The target was the TRUD domain of tRNA pseudouridine synthase D from Erwinia tasmaniensis, an enzyme that converts uridine to pseudouridine in transfer RNA. Its site comprised strands bearing aromatic and aliphatic side chains, an adjoining helix, and loops rich in polar and charged residues.

Target sequence: GVPNYFGSQRFGHDGNNLKLAQRWAADEIRVRERSKRSFILSAARSAMFNQVVSDRLAQQGSLCRVLAGDALQLTGRGSWFVAETAEMDSLQQRVDNNELRITAPLPGSGEWGTRDDALSFEQQSLAHEGALIALMERERVDAARRAMLV

The starting design was a helical minibinder of 94 residues: HSARELREARARLRRIRRLERQINRVFRILASSDDLSPEELQRLLAYAERLLDQIEALAAEARKSDIEEERRQASQLLSDSARLIYRIQFIIQQ

The two are predicted to dock like this:
């Protein structure tokens, strides 16, 4: 599999949608149009997802090494569950067999879905993105999960 | 929230609870049964997958709701159903 990054088209010409998200989060601009708001929020979420995937790959050399508390997605489905510490060997084997996929967050309101080491990793990876995360929450964008590999 | 929105949310919550009971019933079968045949396990897996199809559709509707309880319960049900699928597949591989 390959990393499931969002490509440059998600971020607009020269990354403009992400730049607008940063300014919006800092209260430097107002975005009135519903479709433009949606595109800008999507760019912010996508950038944060890409950051977590990149940090995970850099830290582990792999996107297939399960951490305690990972949100593991059934391959072929959107549904996921939390990796329990007691089952780590079995879960690792299922990820290796592509029966489960490790996810990264699309940040937003509500529970992100991870616990333990996985939650700590996500929080550290996005430690500098508080403004964008706050924007997602005040705009009522719900948190979601996306597989790291495709 | 309009009266229609509240009625629709209550209907979806009832559907969520019904699906939750069905998921829990399969968990209980797995926990209490000493020797399920491969055919029985495959039938349980197929049944659990059909439940997950319904739960995914219901969760997609619930995500559009302004009612937080509905979104929270749908999310939990998705998680429980994914774990059920994993558990049945794990047993089949043994």
């Amino acid at each position: 599999g390959v990393p499931n990054y969002f490509g440059s088209q998600r971020f607009g010409h020269d990354g403009n949608n992400l730049k607008l998200a940063q300014r919006w989060a800092a209260d430097e601009i107002r975005v009135r149009e519903r479709s433009k708001r949606s595109f800008i929020l999507s760019a912010a979420r996508s950038a944060m997802f890409n950051q977590v995937v990149s940090d995970r790959l850099a830290q582990q050399g792999s996107l297939c090494r399960v951490l305690a508390g990972d949100a593991l997605q059934l391959t072929g489905r959107g549904s996921w569950f939390v990796a329990e510490t007691a089952e780590m060997d079995s879960l690792q084997q299922r990820v290796d067999n592509n029966e489960l996929r490790i996810t990264a967050p699309l940040p937003g309101s509500g529970e992100w879905g991870t616990r333990d080491d996985a939650l700590s990793f996500e929080q550290q990876s996005l430690a500098h993105e508080g403004a964008l995360i706050a924007l997602m929450e005040r705009e009522r964008v719900d948190a979601a999960r996306r597989a790291m590999l495709v | 929230h309009s009266a229609r929105e509240l009625r629709e949310a209550r209907a979806r919550l009832r559907r969520i609870r019904r699906l939750e009971r069905q998921i829990n019933r399969v968990f209980r079968i797995l926990a209490s049964s000493d020797d399920l045949s491969p055919e029985e396990l495959q039938r349980l897996l197929a049944y659990a997958e059909r439940l997950l199809d319904q739960i995914e559709a219901l969760a997609a509707e619930a995500r559009k709701s302004d009612i937080e309880e509905e979104r929270r319960q749908a999310s939990q049900l998705l998680s429980d159903s994914a774990r059920l699928i994993y558990r049945i597949q794990f047993i089949i591989q043994q």

All structures were computed, and each effect came from comparing predicted interfaces rather than from measurement.

In the starting model, the binder's second helix met the target loop holding R77 and S79, while its third helix ran across target L74, W80 and F81 to the helix holding S90 and R94. Each mutant was made from, and compared with, the best design so far, here called the baseline.

The change D53N, in the binder's second helix, was predicted to leave the binder about as potent at binding the target as the baseline. The aspartate had formed a salt bridge with target R77, and the asparagine, similar in size but neutral, held the same arginine through a hydrogen bond. A backbone hydrogen bond between binder E49 and target R77 was lost. A polar contact therefore seemed sufficient at position 53, even without a charge. The change was not carried forward.

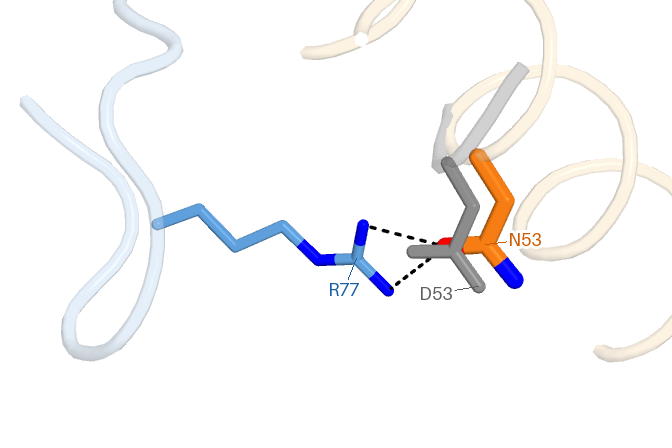
Binder change D53N beside target R77, with the old side chain in gray, the new one in orange and the target residue in blue. Here and below, any dashes link polar atoms that lie close in one sampled model; the discussion ignores those that don't recur across predictions.

Introducing E56N, one turn along the same helix, gave a large decline in predicted binding. The glutamate had made both a salt bridge with target R77 and a hydrogen bond to target S79, whereas the mutant could not be placed on the target with confidence. Asparagine is uncharged and shorter by a methylene group, so it probably could not span the loop in the same way. The baseline kept its glutamate.

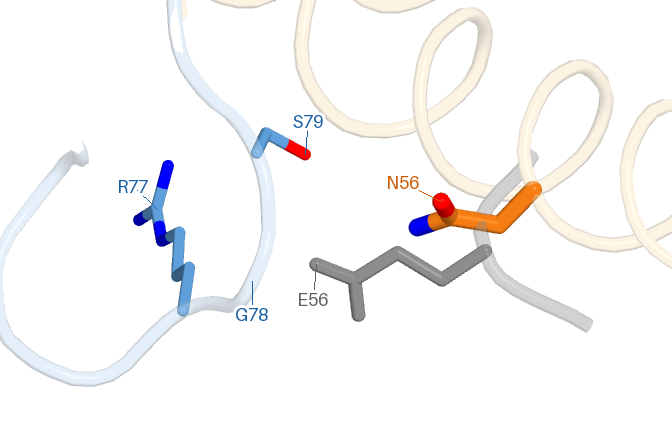
Binder change E56N, with target R77, G78 and S79.

The next mutant carried E56H and was modelled as a far looser binder than the baseline. No reliable bound arrangement emerged to show what became of the links to target R77 and S79. Histidine can form hydrogen bonds, but its ring is rigid and mostly neutral. Taken with the asparagine result, this suggested that position 56 needed the charge or the reach of glutamate, or both. The change was set aside.

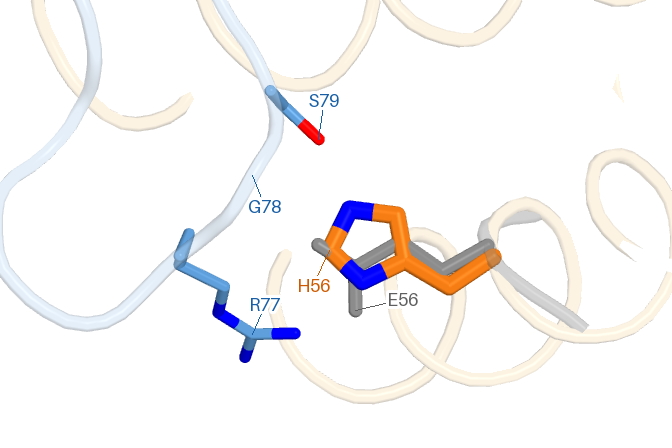
Binder change E56H, laid onto the earlier design's pose, with target R77, G78 and S79.

F90Y, in the binder's third helix, left the expected strength of binding roughly equal to that of the baseline. The phenylalanine had rested against target S90, and the tyrosine did likewise, its added hydroxyl gaining no new partner. Elsewhere, the backbone hydrogen bond between binder E49 and target R77 disappeared. One aromatic ring apparently served much like the other, and the baseline stood.

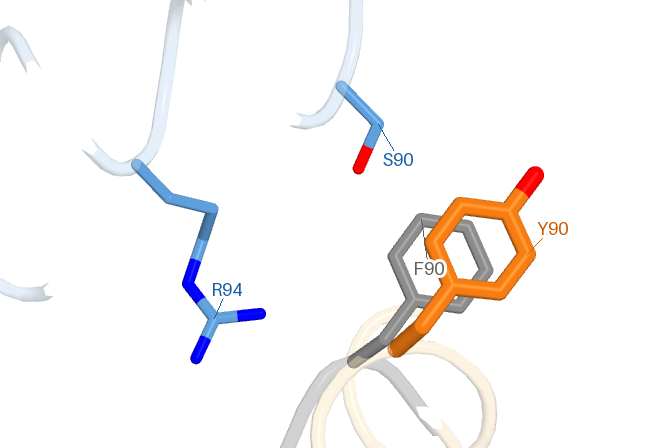
Binder change F90Y, with target S90 and R94.

With L52Y in the second helix came a steep fall in computed binding. The leucine had lain against target R77 and S79, but with tyrosine the position of the binder became uncertain. A plausible reading was that the space beside this loop accepted a compact aliphatic group and could not accommodate a longer, rigid ring. Leucine was retained.

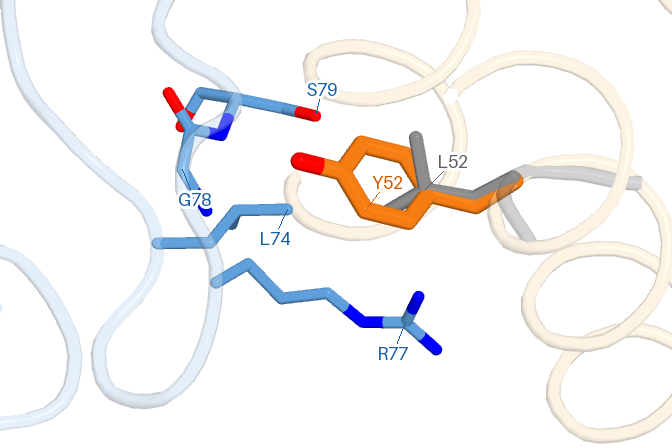
Binder change L52Y, laid onto the earlier design's pose, with target L74, R77, G78 and S79.

When R83L was evaluated in the third helix, the resulting binder was predicted to hold the target far more loosely than the baseline. The arginine had packed against target F81, donated a hydrogen bond to the backbone of target V82, and formed salt bridges with target E84 and E87. The mutant yielded no trustworthy complex. Leucine could in principle supply nonpolar packing, but it had no means of replacing the polar interactions, which probably accounted for the loss. The change was discarded.

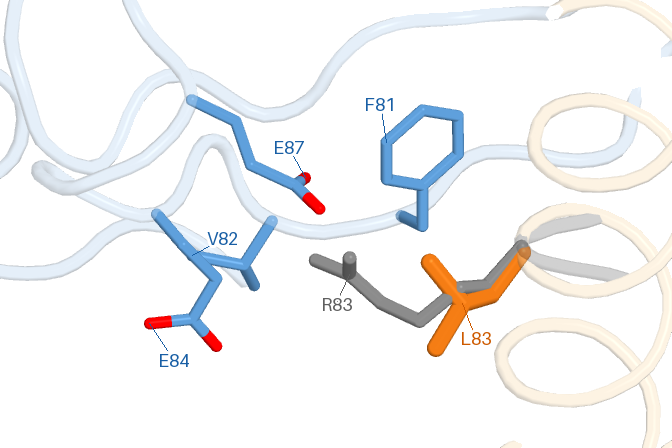
Binder change R83L, laid onto the earlier design's pose, with target F81, V82, E84 and E87.

L78F, also in the third helix, rendered the binder much less potent than the baseline in predicted binding. The leucine had only grazed target S79 and W80, yet phenylalanine left the binder without a well-defined placement. Since there had been little contact to lose, the likelier cause was that the larger ring fitted poorly beside the target loop. The baseline was unchanged.

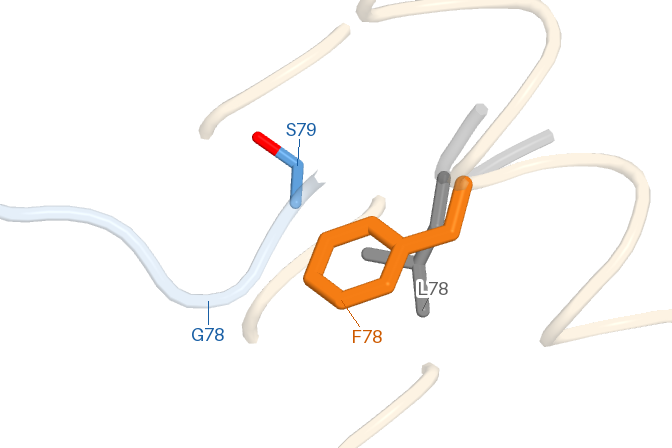
Binder change L78F, with target G78 and S79.

Introducing R83Q produced a large drop in modelled binding. The arginine's network with target F81, V82, E84 and E87 gave way to a complex too uncertain to interpret. Glutamine can donate hydrogen bonds, but it is shorter than arginine and cannot form salt bridges. As neither a nonpolar nor a neutral polar replacement had served, the position appeared to call for a long, positively charged side chain, and arginine stayed.

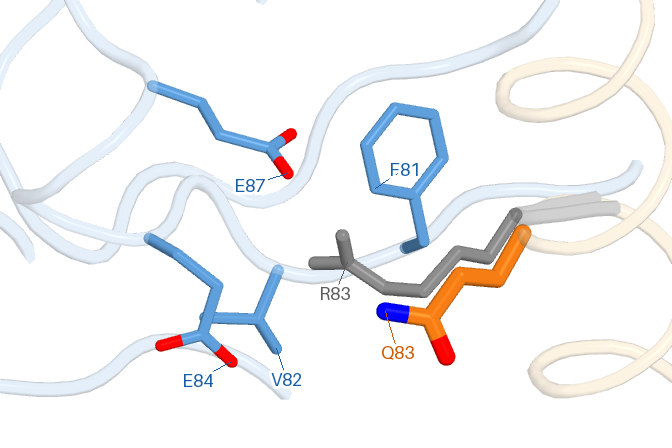
Binder change R83Q, with target F81, V82, E84 and E87.

The mutant bearing F90E was predicted to be a far tighter binder than the baseline. Where phenylalanine had simply leaned on target S90, glutamate formed a hydrogen bond to it and a salt bridge with target R94. Binder L78 also settled against target S79, while the hydrogen bonds from binder E49 to target R77 and from binder Q93 to target E99 were lost. A carboxylate presumably complemented the hydroxyl and the positive charge on this target helix better than either aromatic ring had. F90E was carried forward as the new baseline.

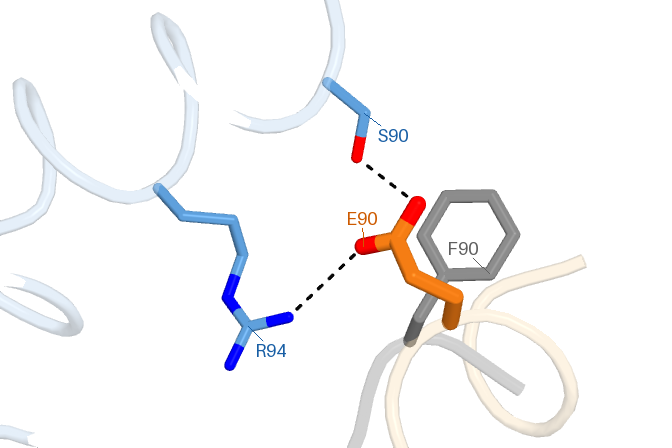
Binder change F90E, with target S90 and R94.

On that background, L78Q made the binder far more potent in computed binding. The leucine had been packing against target S79, and glutamine preserved this contact while adding a hydrogen bond to the same serine. Contacts seen in the starting model also returned along the second helix: binder E49 made its backbone hydrogen bond with target R77, and binder L52 and E56 engaged target S79 by packing and hydrogen bonding, respectively. In contrast to the phenylalanine tried on the earlier background, a flexible amide seemed to suit the polar loop and may have helped seat both helices against it. The baseline now carried L78Q and F90E.

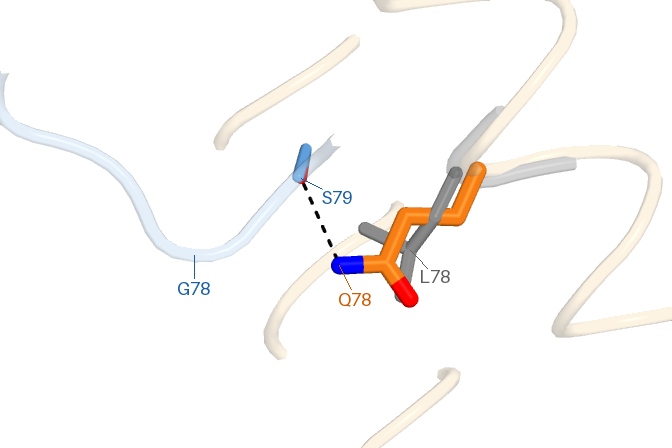
Binder change L78Q, with target G78 and S79.

Placing E8A in the binder's first helix brought no appreciable shift in predicted binding. Neither the glutamate nor the alanine made any persistent contact with the target, so removing this charge probably left the interface undisturbed. The change was not adopted.

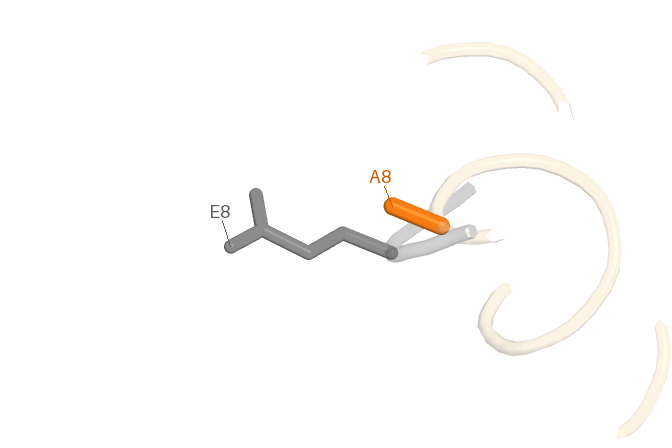
Binder change E8A, with no target residue near enough to be drawn.

E49K was examined in the second helix, and the mutant was expected to bind about as tightly as the baseline. The glutamate had been joined to target R77 by a backbone hydrogen bond, whereas the lysine only brushed that residue. Binder R71 gained packing against target D142, and binder Y86 lost its contact with target L100. Tolerance of a charge reversal suggested that position 49 contributed little to holding the target arginine. The baseline remained as it was.

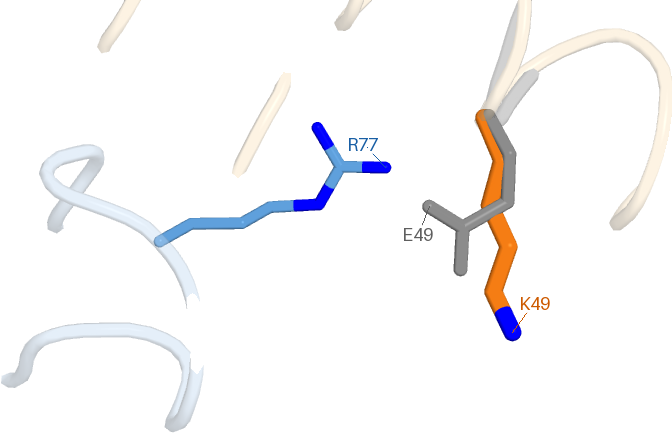
Binder change E49K, with target R77.

A82Q, in the third helix, was predicted to render the binder far less potent at binding than the baseline. The alanine had nestled among target L74, S79, W80 and F81, and with glutamine no dependable binding mode was found. Where a helix lies this close to its partner, a methyl group can fill the available space, and the longer polar side chain probably held the surfaces apart. Alanine was kept.

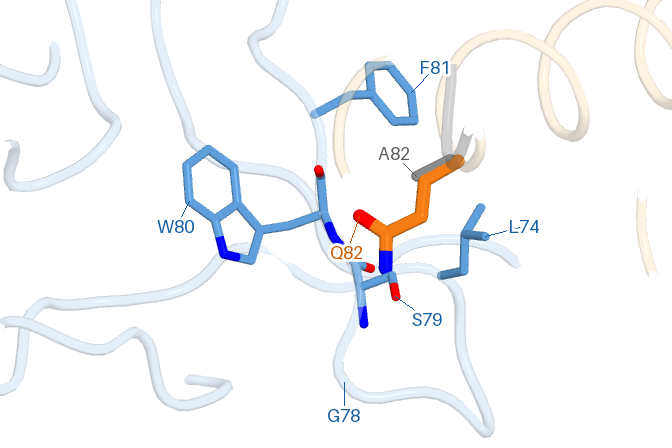
Binder change A82Q, laid onto the earlier design's pose, with target L74, G78, S79, W80 and F81.

Introducing R71K, earlier in the third helix, gave essentially no shift in modelled binding. Lysine maintained the salt bridge that arginine had made with target D142, although binder E68 now lay close to that aspartate, a pairing of like charges. Either positive side chain seemed adequate for this loop residue, and the baseline was retained.

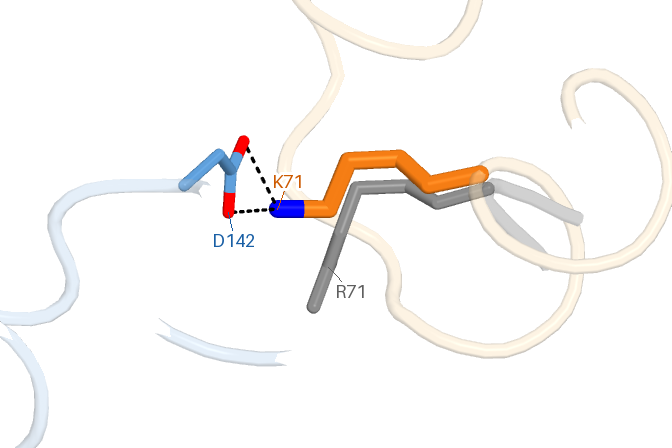
Binder change R71K, with target D142.

The mutant with Q89E, in the third helix, was computed to be about as tight a binder as the baseline. The glutamine had packed against target R94 and hydrogen-bonded to it, and the glutamate formed a salt bridge instead. Binder Y86 meanwhile lost its packing against target L100. The new ion pair may have added little because binder E90 already engaged the same arginine, though the contacts alone did not settle the matter. The change was not taken up.

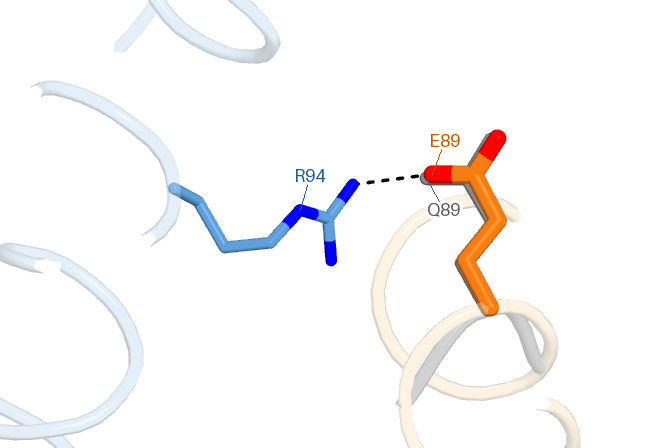
Binder change Q89E, with target R94.

The best design overall combined L78Q and F90E. Its interface was modelled with confidence, and its predicted binding was far better than that of the starting design.

Final sequence: HSARELREARARLRRIRRLERQINRVFRILASSDDLSPEELQRLLAYAERLLDQIEALAAEARKSDIEEERRQASQLQSDSARLIYRIQEIIQQ

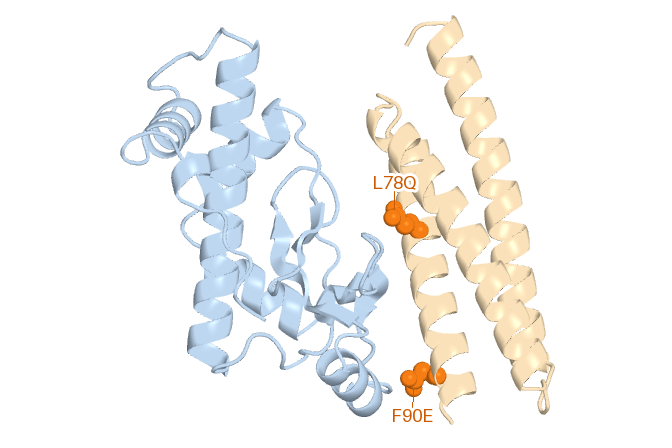
The whole final complex, with the target in pale blue, the binder in pale orange and the side chains changed by L78Q and F90E as orange spheres.

Taken together, the predictions favored a close-fitting center flanked by well-matched polar groups. At the center, they favored a small side chain at binder position 82, against target L74, W80 and F81, and arginine at position 83, reaching the backbone of target V82 and the acidic E84 and E87. At the target loop holding R77 and S79, they favored leucine at binder position 52, glutamate at 56 and glutamine at 78. Opposite target S90 and R94, they preferred glutamate to an aromatic ring at binder position 90. Binder I85 and Y86 supplied further packing but were never varied, so their requirements remained untested.

Binder positions 8, 49, 53, 71 and 89 each tolerated the one replacement tried, without gain. What the predictions counselled against was aromatic bulk at 52 or 78, a longer side chain such as glutamine at 82, and neutral substitutes for the binder's E56 and R83, whose charged side chains each tied neighboring target residues into one network.